User: How does this antibody Fv sit on the KilA-N domain of mimivirus putative KilA-N domain-containing protein L33?

Target: RYTKCQYCDIYIIIDNENGYINITSLCSIISKKIGKEKTFKQWKKNKTSKEQVEEMAKLEKISEKKLFIDICSGPKKMQGKYIHPGLVTLVVHWISPEFAAKVSLWIEEW

Starting design: VH: QVQLQESGPGLVKPSQTLSLTCSFSGFDAFLYGFAIGWIRQPSGKGLEWLAHIARYDKKFYNPSLKSRLTISKDTSKNQVSLKITSVTAADTAVYFCARILPLANNILSWGQGTLVTVSS VL: DIQMTQSTSSLSASVGDRVTITCRASQSIRNRLNWYQQKPGKAVKLLIYWASNLESGVPSRFSGSGSGTDYTLTISSLQQEDFATYFCQQLTGGRITFGQGTKLEIK

Backbone model:
Amino acid sequence: RYTKCQYCDIYIIIDNENGYINITSLCSIISKKIGKEKTFKQWKKNKTSKEQVEEMAKLEKISEKKLFIDICSGPKKMQGKYIHPGLVTLVVHWISPEFAAKVSLWIEEW
Amino acid sequence: QVQLQESGPGLVKPSQTLSLTCSFSGFDAFLYGFAIGWIRQPSGKGLEWLAHIARYDKKFYNPSLKSRLTISKDTSKNQVSLKITSVTAADTAVYFCARILPLANNILSWGQGTLVTVSS
Amino acid sequence: DIQMTQSTSSLSASVGDRVTITCRASQSIRNRLNWYQQKPGKAVKLLIYWASNLESGVPSRFSGSGSGTDYTLTISSLQQEDFATYFCQQLTGGRITFGQGTKLEIK
């Protein structure tokens, strides 16, 4: 069900059924590397982030809540919040410009 | 149950246009990040990717064949079509429809294939 | 555009042998490499993804390794059902290329 990708020093989990990316895991990995705790929940509360979520939902013609999927069952390392791939760069940029560049290059390679 | 089914003419004369249709079910092919595409295999030979099409009508073509290929989708019918112009005997192959997740470098599902023969 | 080369087109081996199939990319693909098995009359089957990850349901005798431009599929103890053609595949910049295939024949 999942594809596990290693890109540079980043580990990314993709749900093969919807294409959504485990942002809980990605935020955790980046937070450890930069020495600061930055979580998806924190990002989602920002005013700019709420506007970005609204615009993505409008472009995709889906409700905002469908941009996110909580997976609470199955293997624990696969659990977490999964988000629409179009939001991933926005979250990572907020955490770290260095890692945002890496994620952008990974997306560009497809 | 993910299904992809190819439909094609079976036999095409040289210089004509080959038209293929992929019908699919059991998944949403046009989710962001997914694509439906075409891969062919001549008898006893290797696989050759031809084209794929994704959400927002984003299209990718094999550069060596690009001038002869047209891919399109019909979201209301759950279909993807490929046209190959000016066919020759070199276009004789089994043609596969495929579900692709490019971000993962993954061809998730393949159809059973349909044989197309180009014969004078 | 990235060329994928499988230098060996066919290979003969016996049941129980360790078999190695190689694939070379014309430029670095950073482990974005899959291995597929194709048997006559059967659907193409994914074996290994992202160079070294074993696909669910694939026997543990299959393994993948390599980096950069050079990648290897290994079958540690060949079984009768493993005779097939094996392809490597990559996707970069939205474009997919395959190796030409290696046919594994069992004596």

Expert: CDR-H3 sets VH Leu103 against a hydrophobic patch formed by target Ile14, Trp106, Ile107 and Trp110. VH Arg55 makes a salt bridge with target Glu60, VL Arg30 and Arg32 pair with target Glu109, and VL Tyr49, Trp50 and Asn53 lie along the target strand from Thr3 to Gln6. Numbering is sequential along each chain. All structures and effects here are model predictions, untested by experiment.

User: What happens with arginine in place of VH Asn105 and tyrosine in place of VH Asn106?

Expert: Asn105 has no steady partner, and Asn106 only grazes target Thr3 and Asn16. The mutant is predicted to be strongly deleterious, so the starting design remains the incumbent. It cannot be placed reliably on the target, which leaves no contacts to explain the loss.

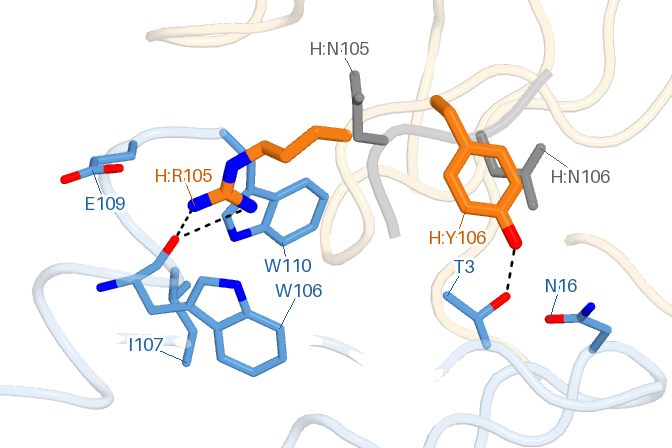
Arginine and tyrosine (orange) in place of VH Asn105 and Asn106 (gray), with target Thr3, Asn16, Trp106 and Glu109 (blue). Each close-up shows one of several predicted models, with close polar atoms joined by dashes; the text counts only contacts that most of the models share.

User: What about serine in place of VH Arg55, leucine in place of VH Pro102, tryptophan in place of VH Leu103 and arginine in place of VL Gly93?

Expert: Arg55 pairs with target Glu60, Pro102 rests on target Trp110, Leu103 occupies the hydrophobic patch, and Gly93 shares a backbone hydrogen bond with target Glu109. This mutant is predicted to bind better and becomes the incumbent.

Trp103 gives up target Ile107 but adds Ile12, Ile21 and a backbone hydrogen bond to Trp106. Leu102 and Arg93 keep their predecessors' contacts, Ser55 loses Glu60, and VH Leu31 settles onto target Gly19, Tyr20 and His84. The broad indole may fill the patch better, though the four changes share the result.

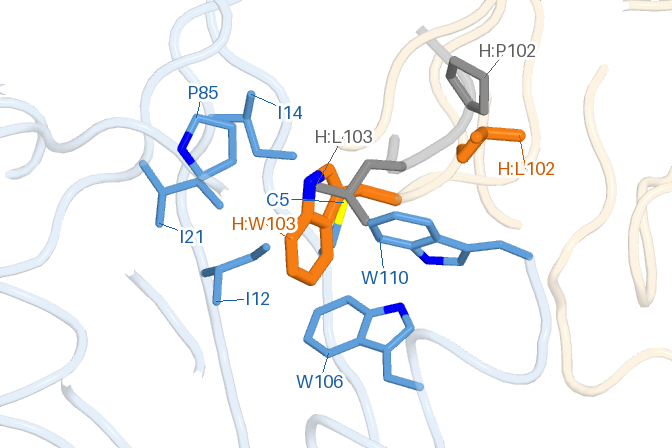
Tryptophan in place of VH Leu103 and leucine in place of VH Pro102, with target Ile12, Ile14, Ile21, Trp106 and Trp110.

User: On this background, how do arginine in place of VH Asn105 and tyrosine in place of VH Asn106 fare?

Expert: Here Asn105 brushes target Glu109, and Asn106 has no lasting contact. The result is a large predicted loss. Arg105 forms a salt bridge with Glu109 and Tyr106 hydrogen-bonds to target Thr3, but VH Leu31 loses its packing on target Gly19, Tyr20 and His84. The bulkier pair may disturb the surrounding fit.

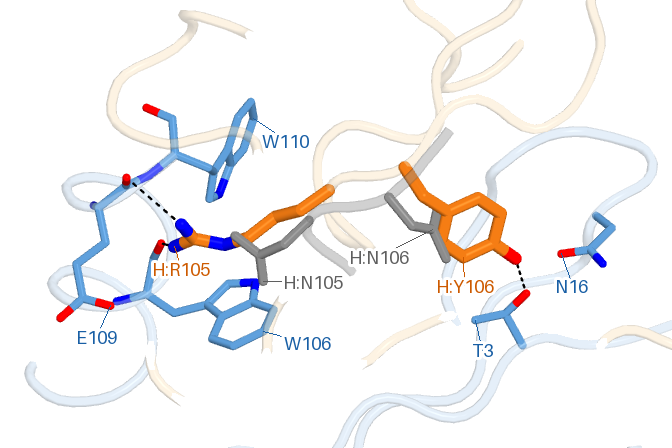
Arginine and tyrosine in place of VH Asn105 and Asn106, with target Thr3, Trp106, Glu109 and Trp110.

User: And asparagine in place of VH Gly26, with leucine in place of VH Tyr32?

Expert: Gly26 skims target Glu17, while Tyr32 lies against target Pro85, Gly86, Ile107 and Trp110. The pair is predicted to be beneficial and is carried forward. Asn26 stays peripheral, and Leu32 keeps only Pro85 and Trp110. A smaller side chain may fit more comfortably there, but the contacts alone do not explain the gain.

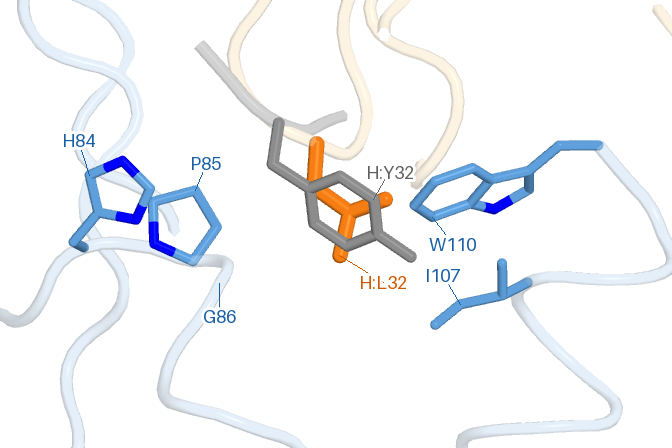
Leucine in place of VH Tyr32, with target Pro85, Gly86, Ile107 and Trp110.

User: Suppose VH takes proline in place of Leu31, tyrosine in place of Leu32, phenylalanine in place of Leu101 and leucine in place of Trp103?

Expert: Leu31 covers target Gly19, Tyr20, His84 and Pro85, and Leu32 meets Pro85 and Trp110. Leu101 touches target Thr3 and Ile14, and Trp103 fills the hydrophobic patch. The mutant is expected to be a much weaker binder. Pro31 hardly reaches the target, Phe101 loses Thr3, and Leu103 misses target Ile12 and Ile21, although Tyr32 adds His84. Poorer packing across both loops is the likely cause.

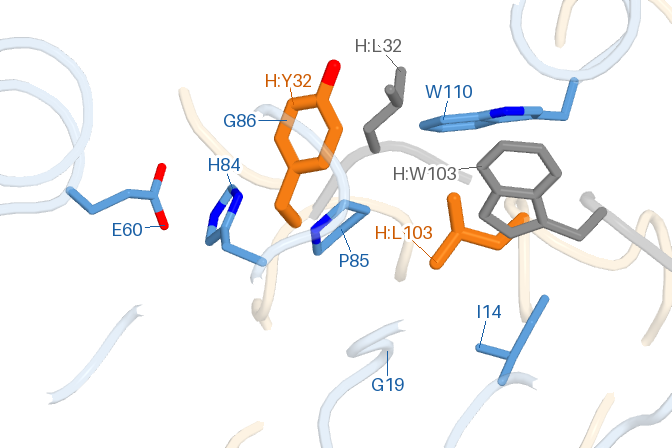
Leucine in place of VH Trp103 and tyrosine in place of VH Leu32, with target Ile14, His84, Pro85 and Trp110.

User: What does lysine in place of VL Thr92 do?

Expert: Thr92 makes only glancing contact with target Glu109. The change brings a slight predicted gain and joins the incumbent. Lys92 touches Glu109 just as lightly, so any benefit may come from longer-range attraction between opposite charges.

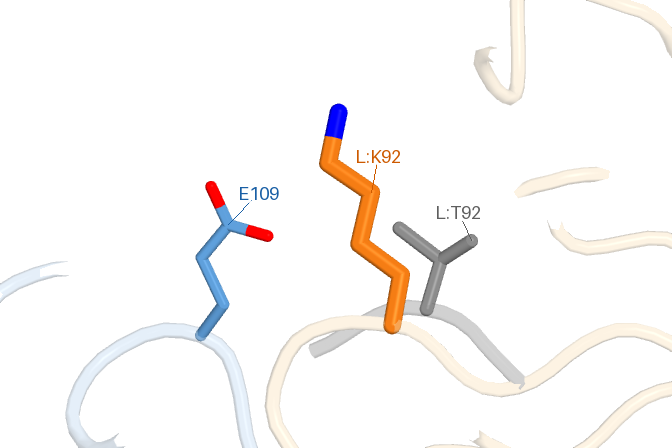
Lysine in place of VL Thr92, with target Glu109.

User: How about glutamine in place of VH Phe34, isoleucine in place of VH Trp103, asparagine in place of VL Tyr49 and methionine in place of VL Leu91?

Expert: Phe34 rests on target Gly19, and Trp103 spans the patch. Tyr49 leans on target Thr3 and hydrogen-bonds to the Lys4 backbone, while Leu91 has no steady partner. The combination is predicted to be severely damaging.

The pose shifts, Ile103 misses target Ile12 and Ile21, and Asn49 nearly loses the strand. Gln34 hydrogen-bonds to the backbone of target Asn18 and Met91 grazes target Glu109, apparently too little to offset the lost aromatic packing.

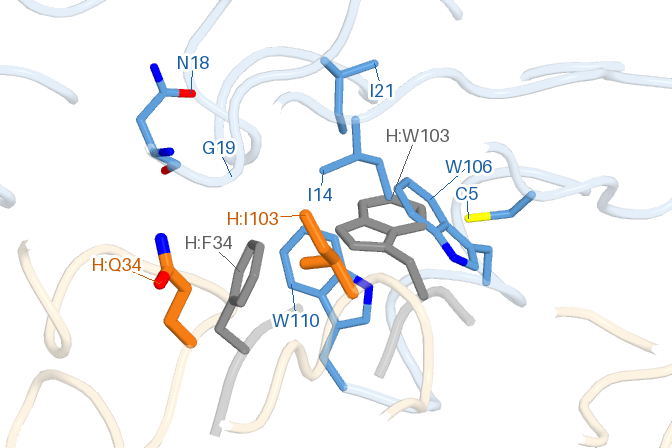
Isoleucine in place of VH Trp103 and glutamine in place of VH Phe34, with target Ile14, Asn18, Gly19 and Trp106.

User: What if tyrosine returns in place of VH Leu32, and glycine in place of VL Arg93?

Expert: Leu32 touches target Pro85 and Trp110, and Arg93 bonds to target Glu109 backbone to backbone. This mutant is predicted to bind far worse. Yet Tyr32 keeps those partners and adds target Ile107, and Gly93 retains the bond. The contacts offer no clear explanation, and neither change can be singled out.

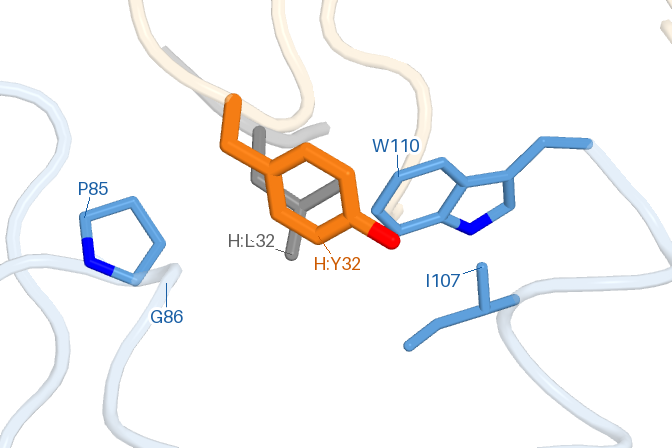
Tyrosine in place of VH Leu32, with target Pro85, Ile107 and Trp110.

User: And serine in place of VL Tyr49?

Expert: Tyr49 holds target Thr3 and the Lys4 backbone. Replacing it is predicted to be strongly deleterious. Ser49 scarcely reaches Thr3, the hydrogen bond disappears, and VH Leu31 loses much of its packing. Serine keeps a hydroxyl but probably lacks the length and flat surface this strand needs.

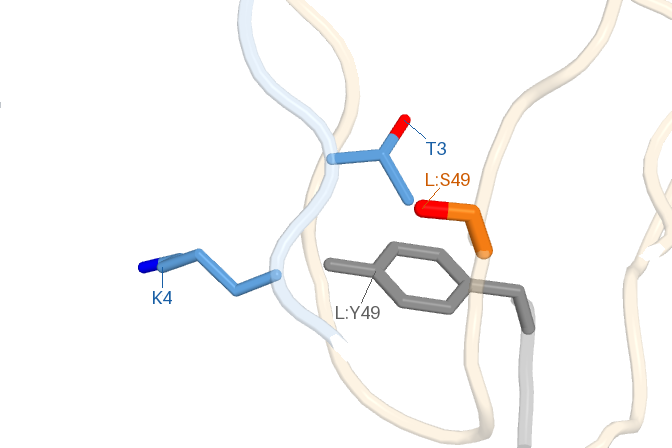
Serine in place of VL Tyr49, with target Thr3 and Lys4.

User: How does phenylalanine in place of VH Leu102 compare?

Expert: Leu102 packs against target Trp110 and makes a backbone hydrogen bond to it. The mutant is expected to be a weaker binder. Phe102 keeps both interactions, but VH Ala104 and VL Trp50 lose target Cys5, and VL Arg93 loses its bond to target Glu109. The larger ring may nudge its neighbours out of position.

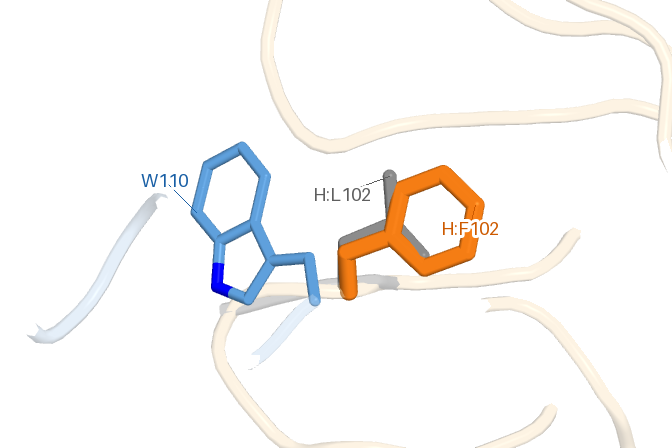
Phenylalanine in place of VH Leu102, with target Trp110.

User: What about valine in place of VH Leu31 and asparagine in place of VL Gly94?

Expert: Leu31 covers target Gly19, Tyr20, His84 and Pro85, and Gly94 shares a backbone hydrogen bond with target Trp110. There is a slight predicted loss, so the incumbent stays. Asn94 adds hydrogen bonding to the Trp110 backbone, but the shorter Val31 gives up Tyr20 and His84, which may tip the balance.

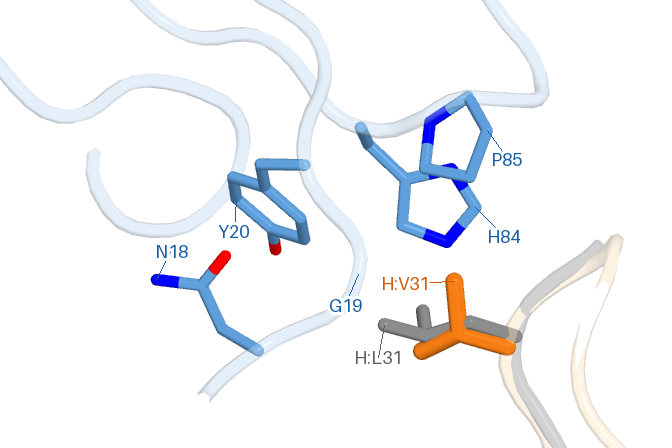
Valine in place of VH Leu31, with target Gly19, Tyr20, His84 and Pro85.

User: And lysine in place of VH Tyr56, together with phenylalanine in place of VH Leu102?

Expert: Tyr56 just brushes target Glu60, while Leu102 engages target Trp110. The pair is predicted to be highly damaging. Lys56 gains a salt bridge with Glu60, but Phe102 lacks the backbone bond to Trp110, and VH Leu31 is displaced. A new charge pair seems unable to make up for the disrupted fit.

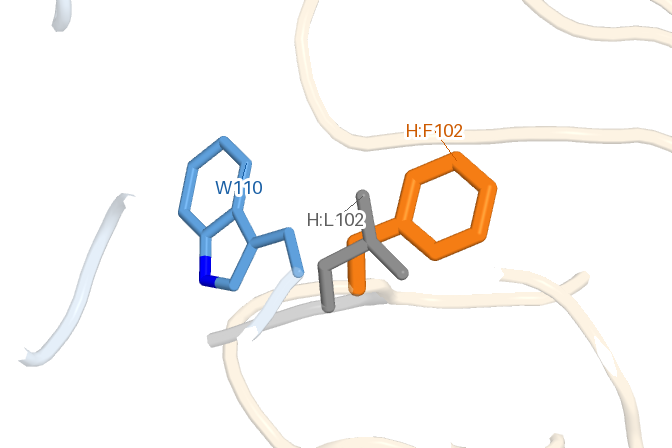
Phenylalanine in place of VH Leu102, alongside target Trp110.

User: What follows from phenylalanine in place of VH Trp103 and aspartate in place of VL Tyr49?

Expert: Trp103 occupies the patch, and Tyr49 contacts target Thr3 and Lys4. The mutant is predicted to bind far worse. In a shifted pose, Phe103 gains target Pro85 and Ile107 but loses Ile12, Trp110 and the bond to Trp106, while Asp49 only grazes Thr3. Both replacements may be too small for their sites.

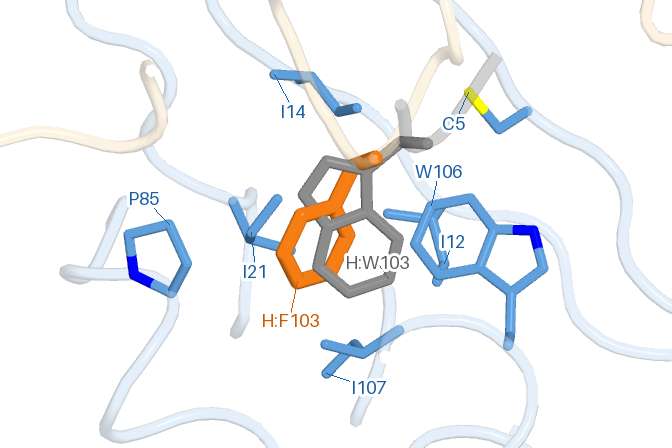
Phenylalanine in place of VH Trp103, with target Ile12, Ile14, Ile21, Pro85 and Trp106.

User: What about leucine in place of VH Trp103 on its own?

Expert: Trp103 contacts target Ile12, Ile14, Ile21, Trp106 and Trp110. This change gives a large predicted loss. Leu103 trades Ile12 and Ile21 for target Gly19 and Pro85, and the pose moves. Neither leucine, isoleucine nor phenylalanine reaches Ile12, which suggests that the patch needs the indole's full span.

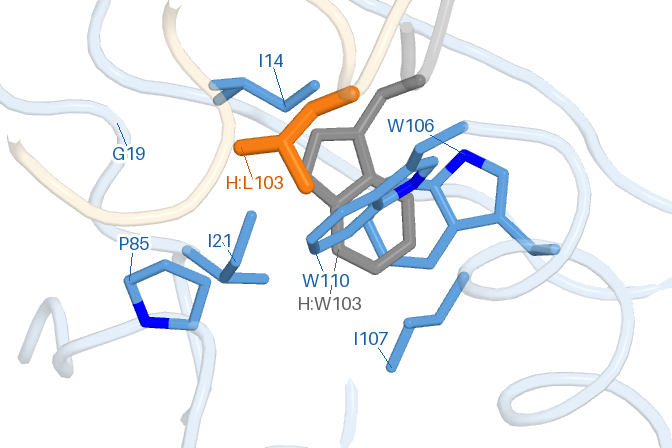
Leucine in place of VH Trp103, with target Ile14, Gly19, Ile21, Pro85 and Trp110.

User: Which design is best overall?

Expert: The incumbent, which is predicted to bind far better than the start. It carries VH Asn26, Leu32, Ser55, Leu102 and Trp103, with VL Lys92 and Arg93.

Final design: VH: QVQLQESGPGLVKPSQTLSLTCSFSNFDAFLLGFAIGWIRQPSGKGLEWLAHIASYDKKFYNPSLKSRLTISKDTSKNQVSLKITSVTAADTAVYFCARILLWANNILSWGQGTLVTVSS VL: DIQMTQSTSSLSASVGDRVTITCRASQSIRNRLNWYQQKPGKAVKLLIYWASNLESGVPSRFSGSGSGTDYTLTISSLQQEDFATYFCQQLKRGRITFGQGTKLEIK

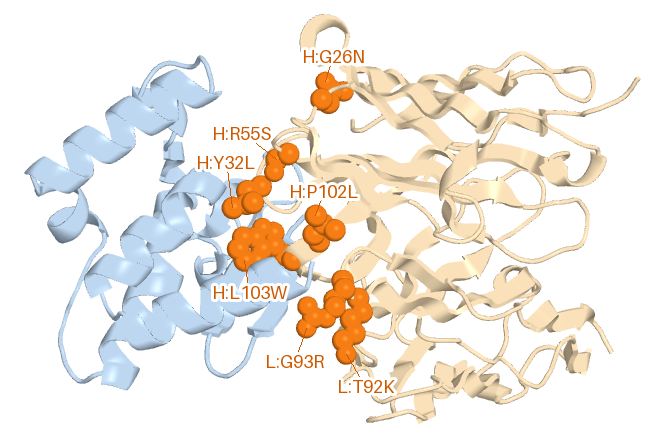
The final complex, with the target pale blue, the binder pale orange and the changed side chains as orange spheres.

User: What does this target want from a binder?

Expert: The predictions favor tryptophan at VH 103 for the hydrophobic patch, tyrosine at VL 49 beside target Thr3 and Lys4, and leucine over phenylalanine at VH 102. Single changes support each of these. Combined changes point less firmly to leucines at VH 31 and 32, around target Pro85. The backbone of VL 93 and 94 pairs with target Glu109 and Trp110, and lysine at VL 92 helps slightly.

They disfavor shrinking either aromatic anchor, putting arginine and tyrosine together at VH 105 and 106, and gaining salt bridges at the expense of the surrounding hydrophobic packing.